A lone tryptophan sits near one end of the binding site, a helical surface of nonpolar side chains interspersed with charged ones. The target is the cellobiose-specific IIA component of the PTS system from an unclassified Spiroplasma.

Target sequence: MDWEAISFGIITSTASAKSNAFKAIEAAKSKDFNLSNSLIETAKSELSSARKFHMDVVAKEANKEKVEYSVLYIHAEDSLTSAEVIIQLSVQIIDIWKDKK

Starting binder, a 70-residue minibinder with two helices: SLMEERERLRAEIAELLQELDAVMATGDKSDEVKDRKIDLIERALDALAELEEVNEAMIEEEFRRRRASQ

The predicted pose of the binder on its target:
Amino acid sequence: MDWEAISFGIITSTASAKSNAFKAIEAAKSKDFNLSNSLIETAKSELSSARKFHMDVVAKEANKEKVEYSVLYIHAEDSLTSAEVIIQLSVQIIDIWKDKK
Amino acid sequence: SLMEERERLRAEIAELLQELDAVMATGDKSDEVKDRKIDLIERALDALAELEEVNEAMIEEEFRRRRASQ
């Protein structure tokens, strides 16, 4: 298994998800809530794709294969976690702005 | 160092998320609490954006080392 290729794929997909979540926040600040919602849905889809690749890795590790974690794979796991948090926080702050009078 | 900055940012994010969870658990709907939530979320998002920049720099540094060692 090419850990670096898988890790880079995860990092690129989550980077795109993070970028779209930040763009959704900017759209909400400009009161374009339709664009904001669309960008959040795109970010969620990109995170879901990254998680599918990560699940293939988890399944192979569960088969007791010894692996040395690379610096790149550690960053890939961090990127998955941070992308999820960024999307969750983005949804929350966008909802607050929608409700402000 | 990049690693030290990464750990500092991760700790800052964890503290902000913990405080946000506490504020959300109150169920308080006042404008003061809404402003507090916005402040905490914006600070957490800023720290997460900084962490992304640090992680990108660490990845680029690792690839530069590999090219230099070939």
């Amino acid at each position: 298994m090419d850990w670096e290729a898988i890790s880079f794929g995860i990092i690129t997909s989550t980077a795109s998800a993070k970028s779209n979540a930040f763009k959704a926040i900017e759209a909400a600040k400009s009161k374009d809530f339709n664009l904001s919602n669309s960008l959040i849905e795109t970010a969620k889809s990109e995170l879901s794709s990254a998680r599918k690749f990560h699940m293939d890795v988890v399944a192979k590790e569960a088969n007791k294969e010894k692996v040395e974690y690379s610096v790149l794979y550690i960053h890939a796991e961090d990127s998955l976690t941070s992308a999820e948090v960024i999307i969750q926080l983005s949804v929350q702050i966008i909802d607050i702005w929608k409700d402000k009078k | 160092s990049l690693m030290e900055e990464r750990e500092r940012l991760r700790a800052e994010i964890a503290e902000l998320l913990q405080e946000l969870d506490a504020v959300m658990a109150t169920g308080d709907k006042s404008d003061e609490v809404k402003d507090r939530k916005i402040d905490l979320i914006e600070r957490a998002l800023d720290a997460l954006a900084e962490l992304e920049e640090v992680n990108e720099a660490m990845i680029e540094e690792e690839f530069r080392r590999r090219r230099a060692s070939q």

All structures and binding effects described here are computed, not measured. Each design is compared with the parent sequence, meaning the best one so far. Swapped residues always belong to the binder, and their partners to the target.

## Design 1: positions 17, 52 and 55

Swapping Leu17 to Tyr, Glu52 to Trp and Asn55 to Leu is predicted to impair binding greatly. In the parent, Leu17 on helix 1 rests against Val85 and Leu89, while on helix 2 Glu52 pairs with Lys18 and Asn55 grazes His75 and Asp78. The variant cannot be placed reliably on the target. Added bulk and the lost charge are plausible causes, and the starting sequence remains the parent.

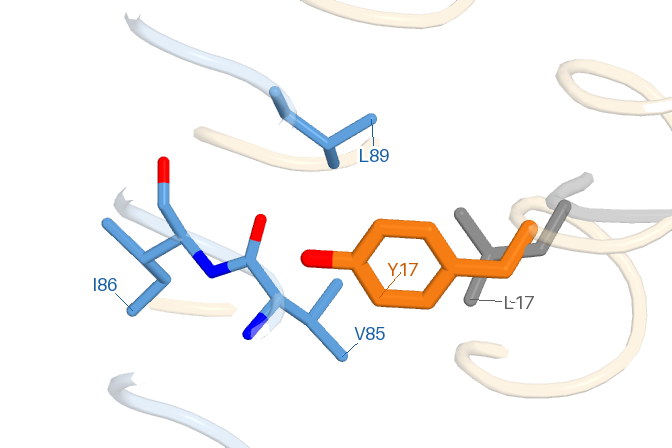
Leu17 to Tyr, overlaid on the parent's pose near target Val85, Ile86 and Leu89, with the old side chain gray, the new one orange and target residues blue. Dashes in these pictures mark polar contacts in a single prediction; the discussion ignores those that don't recur across predictions.

## Design 2: positions 55 and 62

With Asn55 to Gly and Glu62 to Asp, both on helix 2, the modelled interface improves greatly. Gly55 only brushes His75, while Asp62 meets Val71, where the glutamate had no stable partner. Binder Arg6 gains Ile74 and binder Met58 gains Val71, although binder Phe63 leaves Phe8 and Leu72. Shorter side chains may let the helix settle closer. Both swaps are carried forward.

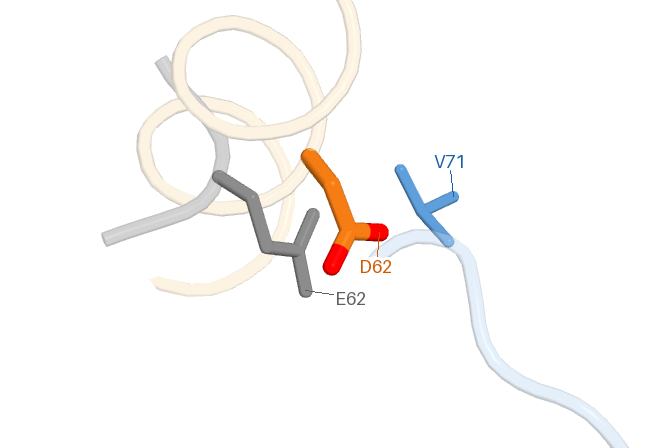
Glu62 to Asp beside target Val71.

## Design 3: positions 24 and 48

Met24 to Val with Leu48 to Met gives a poorer predicted binder. On helix 1, valine scarcely reaches Gln92, against which the methionine lay. On helix 2, Met48 keeps the leucine's partners, Ser82, Val85 and Ile86, though its flexible chain may fit them less snugly. Neither swap is kept.

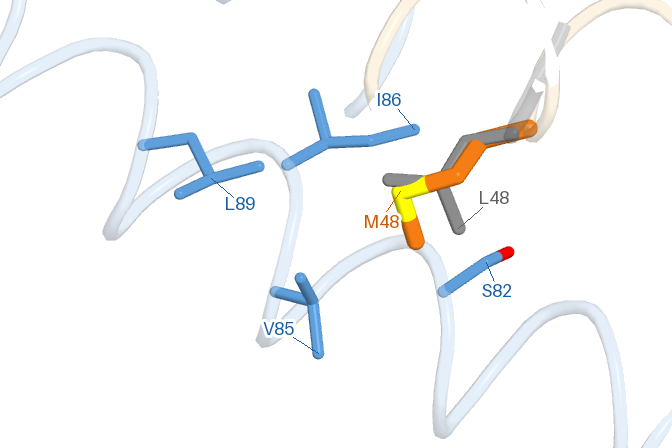
Leu48 to Met among target Ser82, Val85, Ile86 and Leu89.

## Design 4: positions 10, 24 and 55

Predicted binding is reduced by Arg10 to Val, Met24 to Gln and Gly55 to Asn. Position 10, on helix 1, loses its faint contact with Asp78, while Gln24 hydrogen-bonds to Gln92. The restored Asn55 presses on His75, and the contacts that binder Arg6 and Met58 gained in design 2 disappear. This suggests that a side chain at 55 holds the helix away. The parent stands.

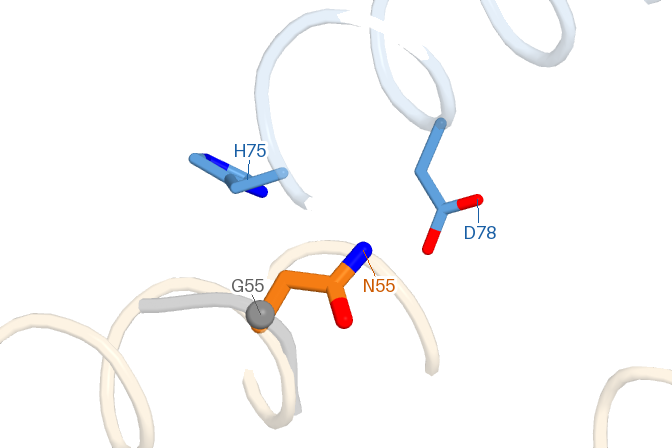
Gly55 to Asn near target His75 and Asp78.

## Design 5: positions 20 and 24

Two helix 1 swaps, Leu20 to Trp and Met24 to Phe, make a much poorer predicted binder. Leu20 lightly touches Leu89 and Gln92; Trp20 leans on Gln92, which Phe24 now hardly reaches. These small contact changes do not explain so large a loss, though neighbouring rings could crowd each other. Both are dropped.

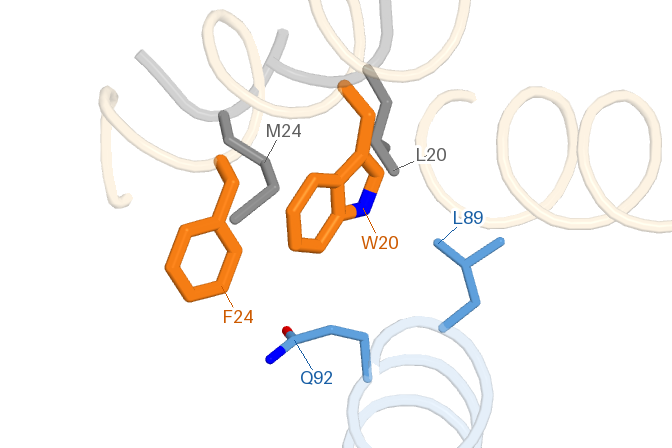
Leu20 to Trp and Met24 to Phe near target Leu89 and Gln92.

## Design 6: positions 49, 52 and 59

The modelled interface improves with Ala49 to Met, Glu52 to Asp and Ile59 to Val, all on helix 2. Met49 reaches Phe22, a good nonpolar partner that alanine did not engage. Asp52 keeps the salt bridge to Lys18 and also lies against it, and Val59 adds Val71 to Leu72 and His75. Binder Arg6 loses Ile74. Closer packing probably helps, and all three swaps enter the parent together.

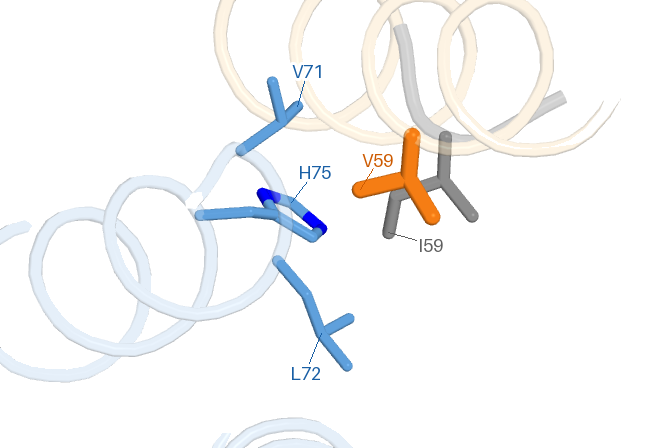
Ile59 to Val beside target Val71, Leu72 and His75.

## Design 7: positions 10 and 58

After Arg10 to Val and Met58 to Gly, predicted binding is essentially unchanged. The salt bridge Arg10 makes to Asp78 in this parent goes, as does most of the helix 2 contact between position 58 and Val71. Binder Leu17 loses Val85, but binder Glu42 pairs with Lys29 and binder Asp52 hydrogen-bonds to Ser82, perhaps compensating. The parent is retained.

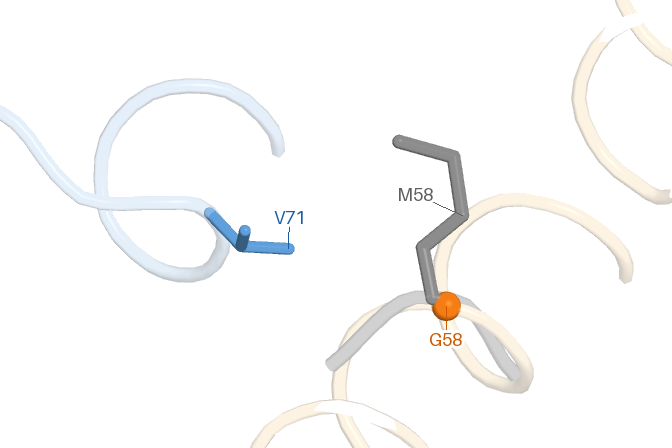
Met58 to Gly beside target Val71.

## Design 8: positions 10 and 24

Arg10 to Lys with Met24 to Ala also leaves predicted binding about the same. Lysine makes only glancing contact with Asp78 in place of the salt bridge, and alanine falls short of Gln92. Both helix 1 contacts therefore seem dispensable, which suggests that the losses in designs 3 to 5 involve more than disturbed packing on Gln92. Neither swap is adopted.

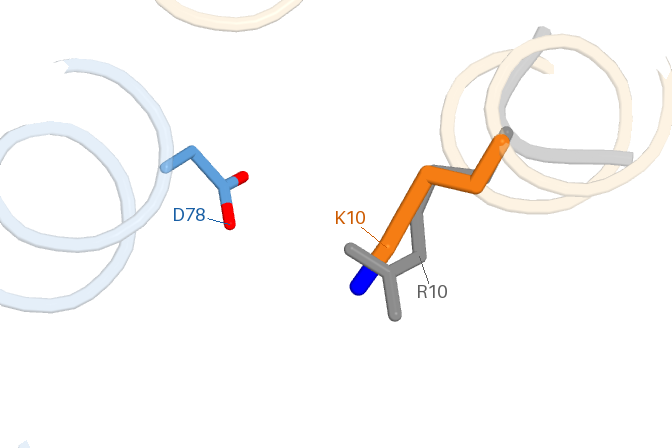
Arg10 to Lys beside target Asp78.

## Design 9: positions 41 and 45

Ile41 to Trp and Leu45 to Tyr, midway along helix 2, are predicted to impair binding severely. Trp41 keeps Leu89 and Ile93 but trades Gln92 for Ile25. Tyr45 holds Phe22 and Ile86 but loses Leu89. Binder Leu17 also loses Leu89 and binder Met49 loses Phe22, although binder Leu20 and Glu56 gain contacts. The rings probably overfill a nonpolar patch suited to aliphatic chains, and the parent stays.

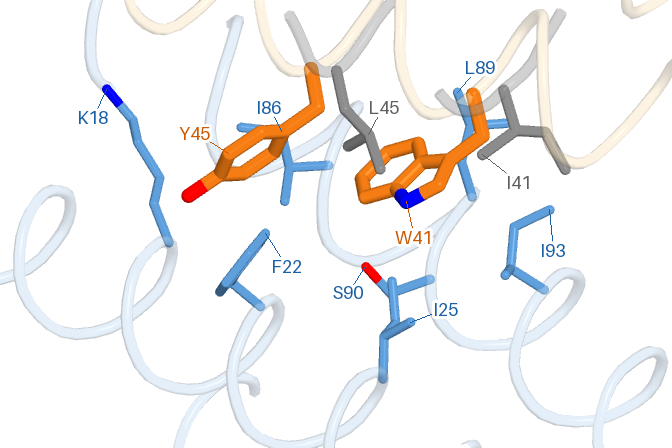
Ile41 to Trp and Leu45 to Tyr near target Phe22, Ile25, Ile86, Leu89 and Ile93.

## Design 10: positions 31, 37 and 51

Asp31 to Glu, Lys37 to Met and Leu51 to Phe yield a better predicted binder. Early in helix 2, the longer Glu31 reaches what aspartate could not, forming a salt bridge with Lys100 and a hydrogen bond to the Lys101 backbone. Met37 keeps Ile96 as a partner, now without a charge beside it, and Phe51 newly meets Asp78. Binder Lys34 gains Lys100 and the Asp99 backbone, and binder Asp52 bonds to Ser82, while binder Met58 leaves Val71. The target's tail appears better anchored, though no single swap can be credited. All three are carried forward.

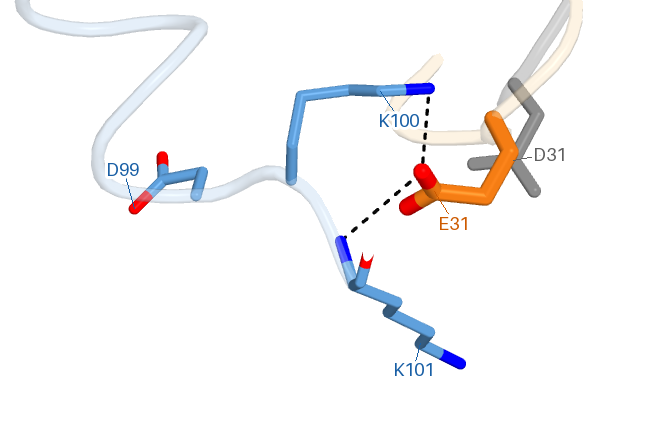
Asp31 to Glu near target Asp99, Lys100 and Lys101.

## Design 11: positions 31 and 41

With Glu31 to Trp and Ile41 to Phe, the modelled interface deteriorates sharply. Trp31 lies against Asp99 and Lys100 but replaces neither of the glutamate's polar bonds. Phe41 adds Ile96 to Leu89, Gln92 and Ile93, yet binder Met24 loses Gln92 and binder Lys34 loses Ile96 and its Asp99 hydrogen bond. Lost charge pairing and crowding may both contribute. The swaps are discarded.

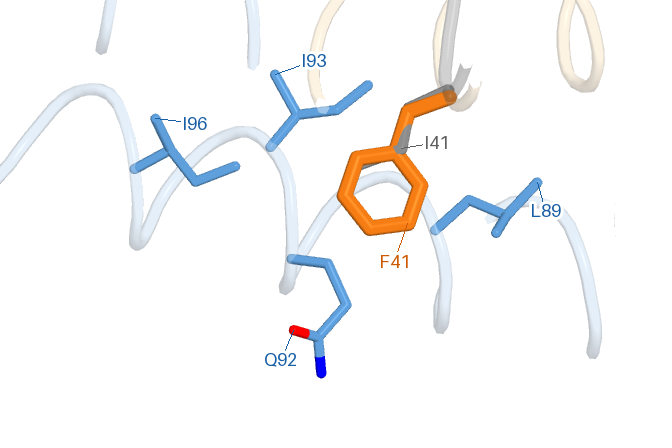
Ile41 to Phe among target Leu89, Gln92, Ile93 and Ile96.

## Design 12: positions 38 and 45

Predicted binding is reduced by Ile38 to Val and Leu45 to Met, both on helix 2. Valine, one carbon smaller, keeps Ile93 and Ile96 but misses Trp97 and Lys100, and Met45 exchanges Ile86 for Ile25. Binder Lys34 loses its hold on Asp99 and Lys100, and binder Arg66 its salt bridge to Glu4. Side-chain shape seems to matter beyond nonpolar character, and the parent is kept.

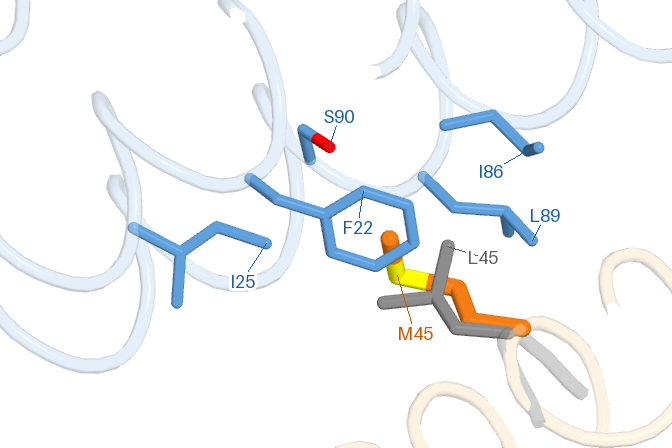
Leu45 to Met near target Phe22, Ile25, Ile86 and Leu89.

## Design 13: positions 55, 62 and 63

Gly55 to Ser, Asp62 to Val and Phe63 to Leu, late in helix 2, are predicted to impair binding. Ser55 still skims His75 and Val62 still meets Val71, but Leu63 lacks the ring's contact with Phe8. Binder Phe51 loses Asp78 and binder Arg66 loses Glu4. The serine may displace the helix, as inferred for asparagine, but its effect is not isolated. None is retained.

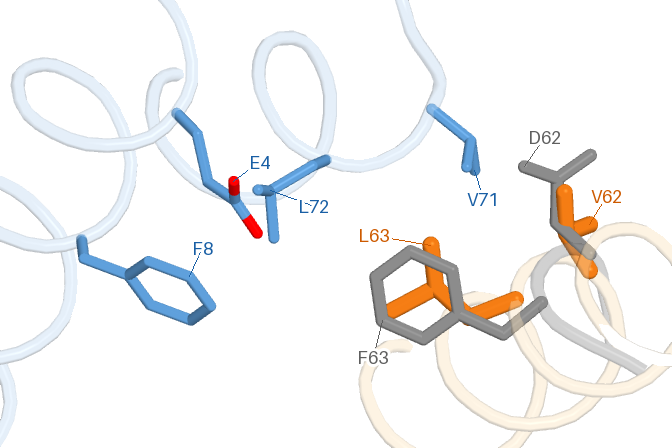
Asp62 to Val and Phe63 to Leu near target Glu4, Phe8, Val71 and Leu72.

## Design 14: positions 38, 48 and 59

Ile38 to Met, Leu48 to His and Val59 to Phe produce a far poorer predicted binder. All three keep their partners, with His48 adding a hydrogen bond to Ser82 and Phe59 adding Phe8. Binder Met24 loses Gln92 and binder Lys34 loses Lys100. The contacts explain little, although a polar ring against Val85 and Ile86 could be costly. The parent stands.

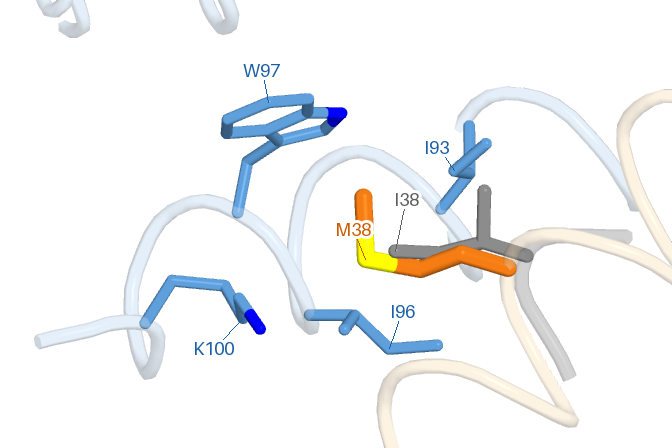
Ile38 to Met among target Ile93, Ile96, Trp97 and Lys100.

## Design 15: positions 42 and 63

Predicted binding is unchanged, or nearly so, with Glu42 to Tyr and Phe63 to Tyr on helix 2. Tyr42 keeps Ile93 and gives up the Lys29 salt bridge for packing on Trp97, which binder Ile38 loses. Tyr63 does not hold Phe8, suggesting that this contact is minor. Neither swap is taken up.

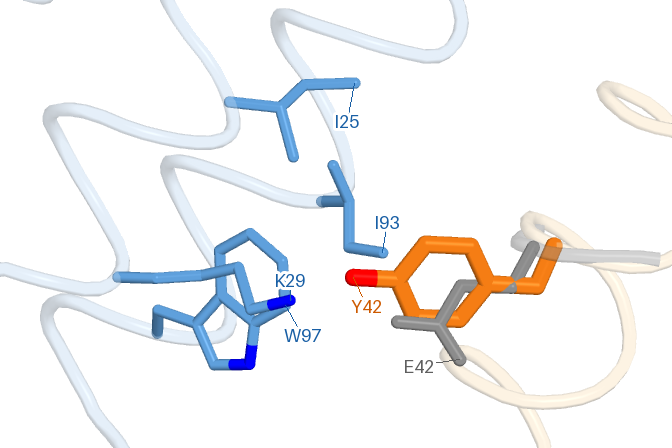
Glu42 to Tyr near target Ile25, Lys29, Ile93 and Trp97.

## Design 16: positions 35, 48 and 52

The modelled interface deteriorates with Asp35 to Trp, Leu48 to His and Asp52 to Gln on helix 2. Trp35 lies against Trp97 and Lys100, and His48 again bonds to Ser82. Gln52 hydrogen-bonds to Lys18, His75 and Ser79 but no longer to Ser82, and binder Lys34 loses Lys100. The new contacts apparently fail to offset the lost salt bridges from Asp35 to Lys100 and Asp52 to Lys18. The swaps are dropped.

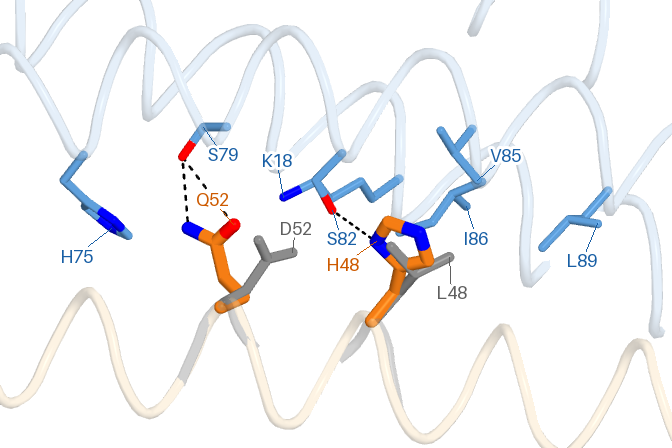
Leu48 to His and Asp52 to Gln near target Lys18, His75, Ser79, Ser82, Val85 and Ile86.

## What the target favors

Design 10 is the best overall, combining the swaps of designs 2, 6 and 10. It is a far better predicted binder than the start, with a confidently modelled interface.

Final sequence: SLMEERERLRAEIAELLQELDAVMATGDKSEEVKDRMIDLIERALDALMEFDEVGEAMVEEDFRRRRASQ

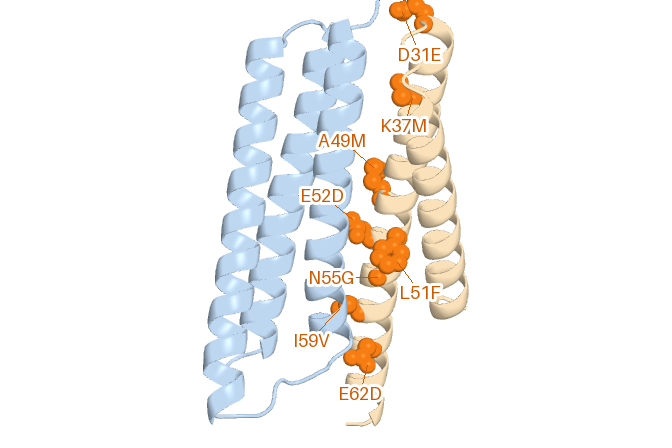
The final complex, with the target pale blue, the binder pale orange and side chains that differ from the start as orange spheres.

The predictions favor an interface carried by helix 2, although swaps were always tested in groups. Its core is branched and aliphatic: binder Ile38, Ile41, Leu45 and Leu48 cover the target from Ser82 to Trp97, with binder Met49 on target Phe22. Acids at binder positions 31 and 35 suit target Lys100, and one at 52 suits target Lys18. Near target Val71 and His75, the compact binder residues Gly55, Val59 and Asp62 are favored. Binder positions 10, 42, 58 and 63 appear more tolerant, and 24 accepts alanine.

The predictions argue against aromatic rings at binder positions 17, 20, 41 and 45, replacing Leu48, enlarging Gly55, and exchanging the acids at 31, 35 or 52 for neutral side chains, even when these make new contacts.